Point mutations in a minibinder against a Streptomyces anti-anti-sigma factor

The target, an anti-anti-sigma factor from Streptomyces: MSSSPRSPALLVHQYARNESWVVAAEGELDAETLAPLKQALEEAAAIREIVVFDASAVPFADSSTLNLLLQIHRRTTLRIAGAQPQLLRVLEITGADLALALFPNLTDACKAPAS

The starting design, a 94-residue helical minibinder: SKEEKKYVYEQLKEGLLIAIEDEEAFSKISNKILFIIITYLLYYYIEIKDVKSEEYKEIAEYYRERAEERYGITEEELLEEAIKVVEELEEILQ

The site is mostly helical. One stretch of the target presents S63, N67, L70 and R74, just after a loop carrying F60, A61 and D62. Another presents R89 and a largely nonpolar surface made of V90, I93, T94, G95 and A96. The binder lays helix 3 across both stretches, with helices 1 and 2 toward target L70 and R74, and helix 4 toward target F60 and R89.

All structures and effects on binding described here are computed, not measured. Each mutant is compared with the parent sequence it is made from, which is the best design up to that point.

1. From what the model says, Y56F likely has no effect on binding. The tyrosine, on helix 4, lies against target R89, and phenylalanine does the same. The ring seems sufficient for that contact, with little help from the hydroxyl. The parent sequence keeps Y56.

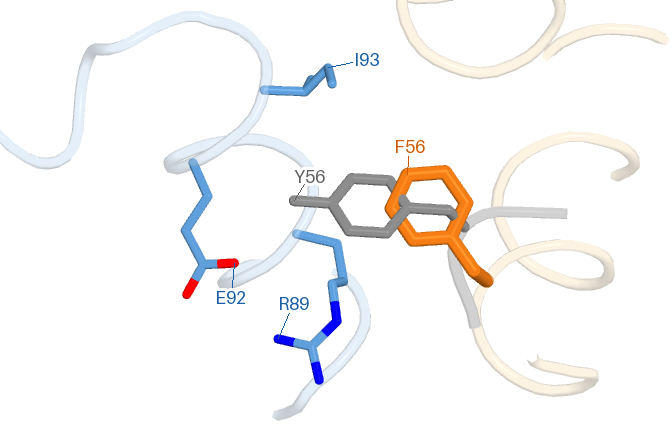
Y56F beside target R89, E92 and I93, with the old side chain in gray, the new one in orange and target residues in blue. Here and below, any dashes link polar atoms that lie close in one sampled model; the text counts only contacts that most of the models share.

2. I20D probably impairs binding, and by a wide predicted margin. On helix 1, I20 rests against target L70 and A96. Aspartate keeps the backbone hydrogen bond to target R74 but leaves both nonpolar partners, instead touching and hydrogen-bonding to target H73. Binder K13 gains contact with target T94, while binder Y63 loses target V90 and binder R70 loses its salt bridge to target D62. The likely cost is placing a charge, which needs solvation, where hydrocarbon covered a hydrophobic patch. I20 stays.

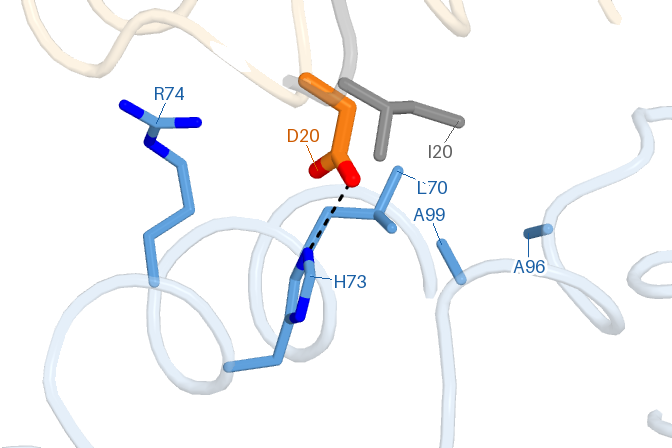
I20D with target L70, H73, R74, A96 and A99.

3. For I38M, the computed effect is strongly unfavorable for binding. I38 sits on helix 3 and touches target S63, V90 and T94. Methionine reaches the same residues, so the contacts do not explain the drop. Possibly a compact, β-branched side chain fits here at less cost than a long, flexible one. The mutation is dropped.

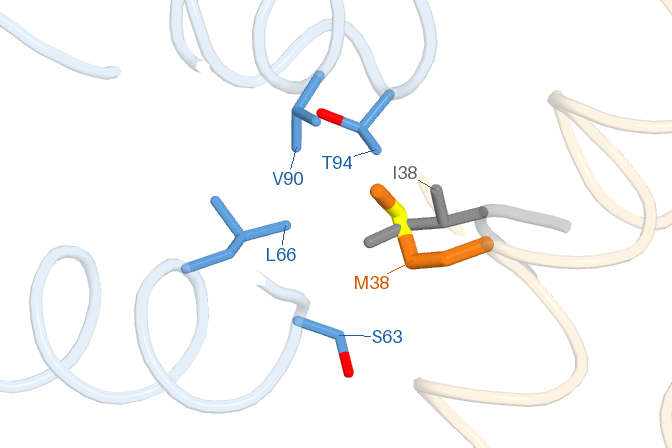
I38M among target S63, L66, V90 and T94.

4. In silico, L42K should sharply lower affinity for the target. L42, a turn further along helix 3, lies against target I93, as do binder L41 and Y45. The mutant cannot be placed reliably on the target, so there are no new contacts to read. Presumably a charged amine is poorly tolerated in this hydrophobic cluster. L42 is retained.

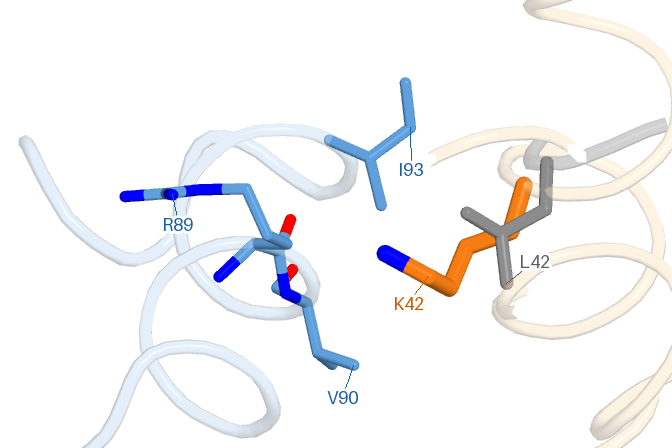
L42K overlaid on the parent's pose, with target R89, V90 and I93.

5. Applied to this binder, E21Q is predicted to be neutral for binding the target. E21, on helix 1, only grazes target R74 and A99, and glutamine grazes R74 alone. Elsewhere, binder E55 gains packing against target R89 and binder L41 loses it against target I93. So marginal a side chain seems not to need its charge. The parent sequence is unchanged.

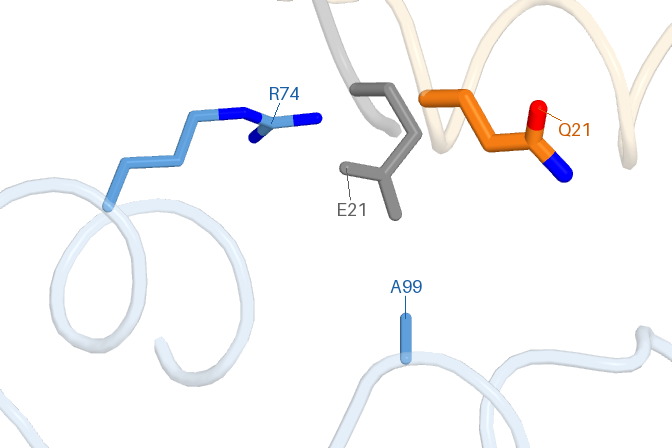
E21Q near target R74 and A99.

6. The model suggests that I38Y greatly diminishes binding. Isoleucine fits against target S63, V90 and T94, whereas tyrosine yields no dependable binding geometry. Taken with I38M, this points to a space too restricted for a longer or bulkier side chain. I38 stays.

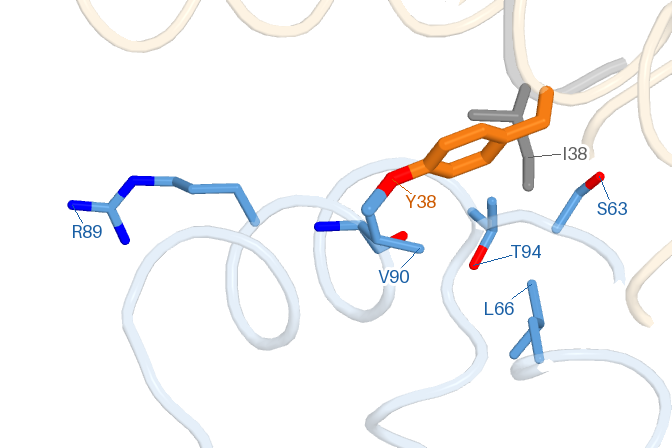
I38Y with target S63, L66, R89, V90 and T94.

7. F26L probably improves binding, according to the calculation. On helix 2, phenylalanine lies against target N67 and L70. Leucine keeps L70 and exchanges N67 for Q71 and R74, further along the same target helix. Binder I29 gains a backbone hydrogen bond to N67, while R74 loses its backbone hydrogen bond with binder I20 and its packing with binder E23. The smaller side chain may let this part of the binder settle more comfortably against the helix. This mutant becomes the parent sequence.

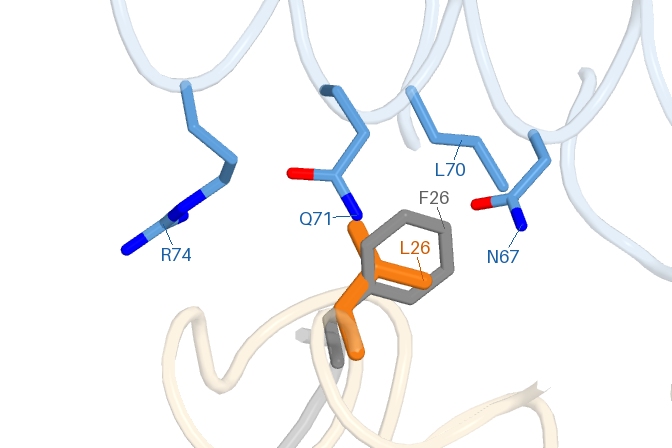
F26L alongside target N67, L70, Q71 and R74.

8. The predicted effect of L16N is highly unfavorable for binding. L16, on helix 1, contacts target T94, and with asparagine there the model finds no convincing complex. The two side chains are similar in size, so the likelier problem is the exchange of a nonpolar surface for an amide that needs hydrogen-bond partners. The mutation is not kept.

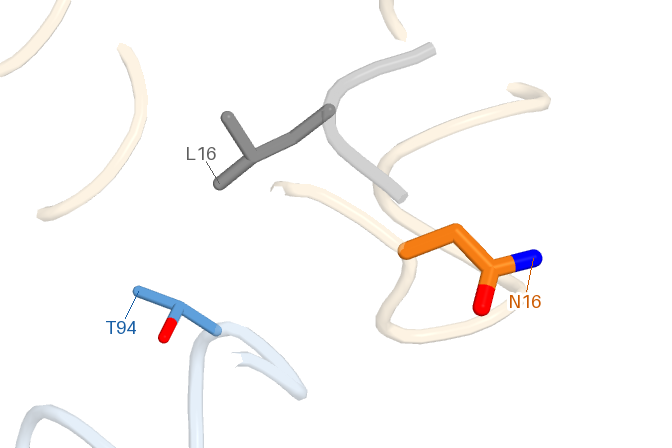
L16N overlaid on the parent's pose, with target T94.

9. In silico, L16F should raise affinity for the target. Phenylalanine keeps leucine's contact with target T94 and also reaches target L70, bridging the two stretches of the site. Binder I20 picks up target A99 as well. Binder N31 loses a backbone hydrogen bond to target S63, binder Y63 its packing against target V90, and binder R70 its salt bridge to target D62. Read with L16N, the result suggests that this position rewards hydrophobic surface. L16F joins F26L in the parent sequence.

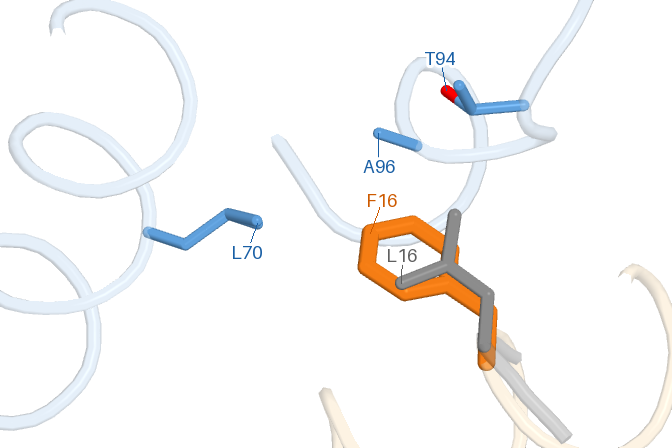
L16F with target L70, T94 and A96.

10. In this binder, E4L is predicted to be neutral for binding. Position 4 is near the start of helix 1, where neither side chain makes lasting contact with the target. The salt bridge from binder R70 to target D62 returns without evident benefit, which hints that it contributes little. E4 is retained.

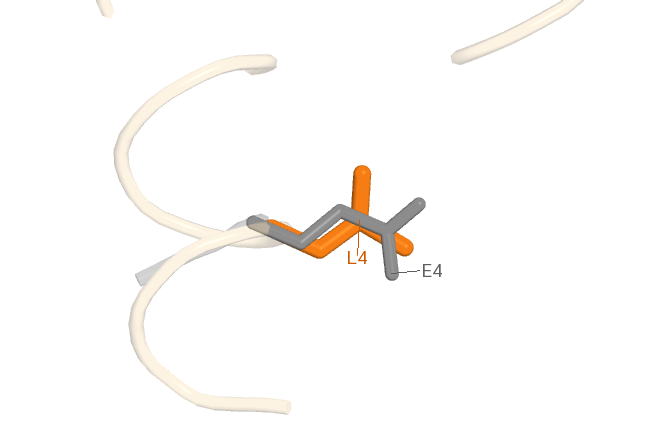
E4L, with no target residue close enough to be drawn.

11. From what the model says, E80K likely leaves binding as it is. Glutamate and lysine both stay clear of the target at this position on helix 5, which probably explains why even a charge reversal is tolerated. The parent sequence keeps E80.

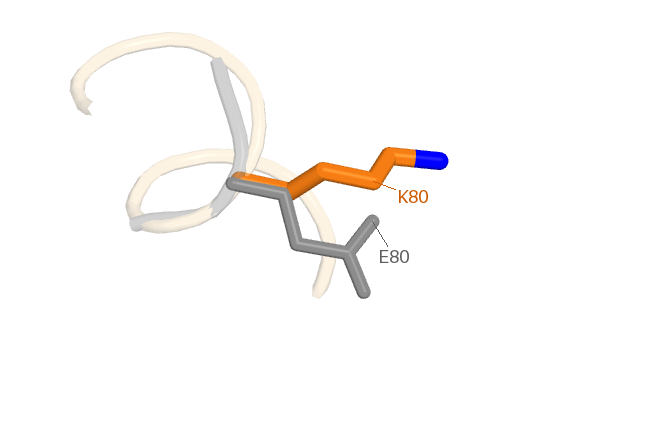
E80K, with no target residue near enough to show.

12. Y63L probably impairs binding severely, as modelled. In the parent sequence this helix 4 tyrosine hydrogen-bonds to the backbone of target S63, and the mutant has no well-defined placement on the target. Leucine lacks the hydroxyl, the ring and the reach of tyrosine, and this mutation cannot tell us which matters most. Y63 stays.

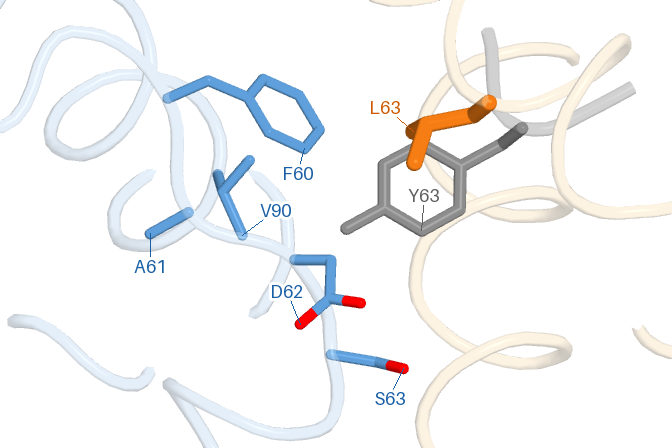
Y63L with target F60, A61, D62, S63 and V90.

13. For F35N, the computed effect is favorable for binding. Both side chains sit against target S63 from helix 3, but their surroundings shift. Binder N31 regains its backbone hydrogen bond to S63, and binder Y62 spreads onto target A61 and D62. Binder I38 loses target T94, and hydrogen bonds disappear from binder Y56 to target E92 and from binder Y63 to the S63 backbone. A small amide plausibly suits the polar serine better than a phenyl ring does, and may leave helix 4 room to approach the adjoining loop. F35N is carried forward.

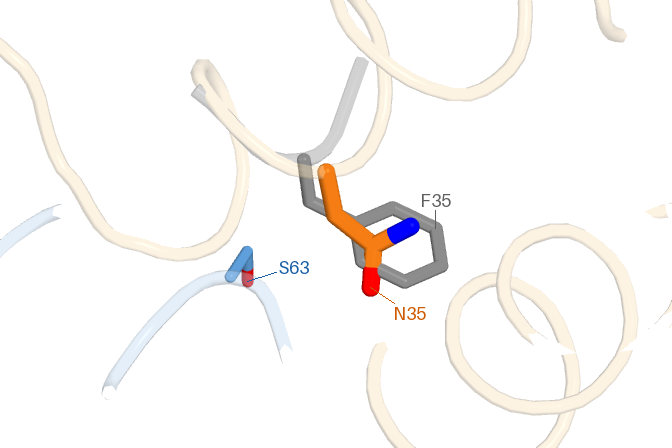
F35N next to target S63.

14. In silico, E21S should not alter affinity for the target. In the current parent sequence, E21 makes both a salt bridge and a backbone hydrogen bond to target R74. Serine keeps only the backbone bond. The ion pair appears dispensable, as solvent-exposed ones often are. The parent sequence keeps E21.

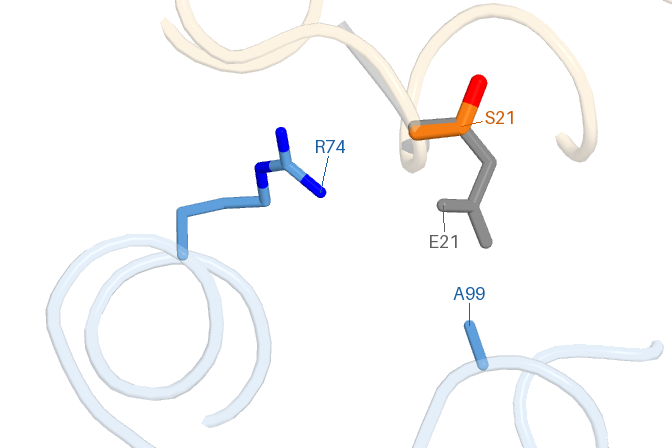
E21S near target R74 and A99.

15. Applied to this binder, I48N is predicted to be neutral for binding. Although it belongs to helix 3, position 48 has no persistent contact with the target as either residue. That is probably why asparagine is tolerated here and not at position 16. The mutation is not adopted.

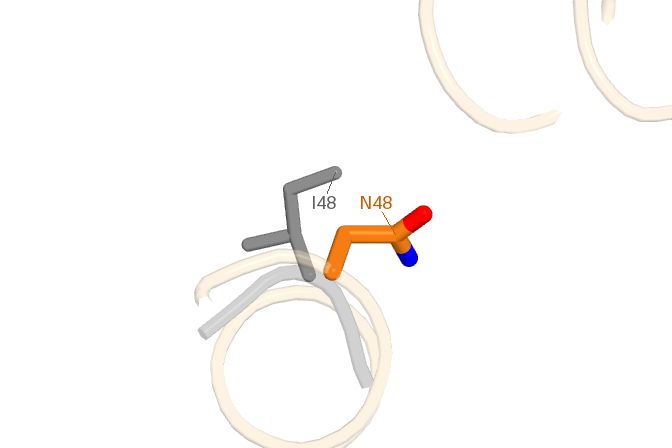
I48N, with no target residue within drawing range.

16. By the model's account, E21Q on the current parent sequence likely has no effect on binding. Like serine, glutamine gives up the salt bridge to target R74 and preserves the backbone hydrogen bond. Every variant at this position suggests that the side chain matters little. E21 stays.

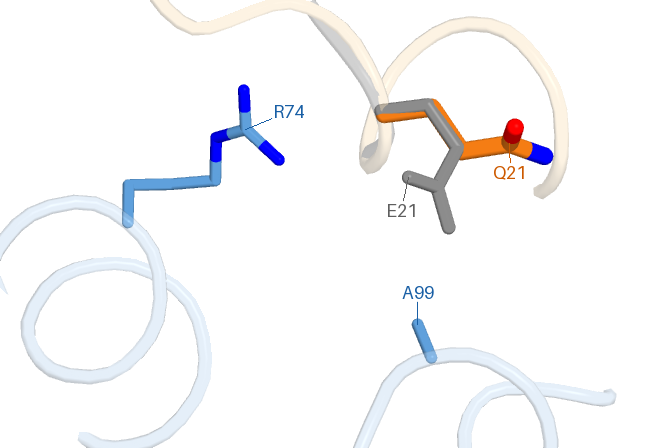
E21Q with target R74 and A99.

The best design carries L16F, F26L and F35N. It is predicted to bind far better than the starting design, and its interface is modelled with confidence.

Its sequence: SKEEKKYVYEQLKEGFLIAIEDEEALSKISNKILNIIITYLLYYYIEIKDVKSEEYKEIAEYYRERAEERYGITEEELLEEAIKVVEELEEILQ

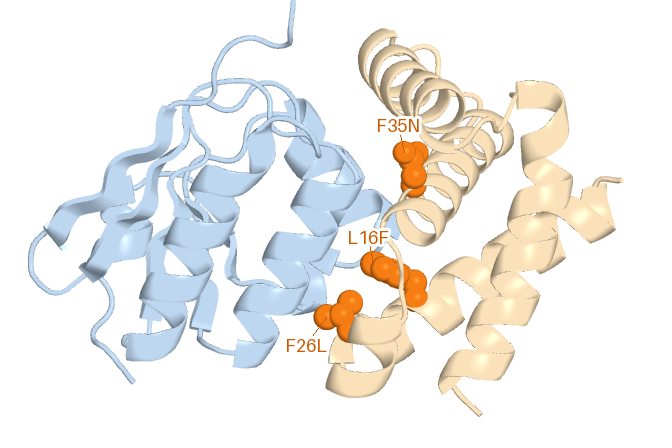
The final complex, with the target in pale blue, the binder in pale orange and the side chains from L16F, F26L and F35N as orange spheres.

The predictions favor a binder that covers the target's nonpolar surface with hydrophobic side chains of suitable size. Around target L70, that means an aromatic ring at binder position 16 that also reaches target T94, isoleucine at 20, and leucine in preference to phenylalanine at 26. Helix 3 needs a compact isoleucine at 38 against target V90 and a nonpolar residue at 42 against target I93. Binder L41 and Y45 also cover I93, though neither is tested here.

Around target A61, D62 and S63, the predictions favor side chains capable of hydrogen bonding: a small asparagine at binder position 35, and tyrosine at 63, which in the final complex bonds to the A61 backbone. The changes to avoid are a charge at binder position 20 or 42, a polar amide at 16, extra length or bulk at 38, and leucine at 63. Little is expected from the charge at 21, the hydroxyl at 56, or changes at 4, 48 and 80, which lie off the interface.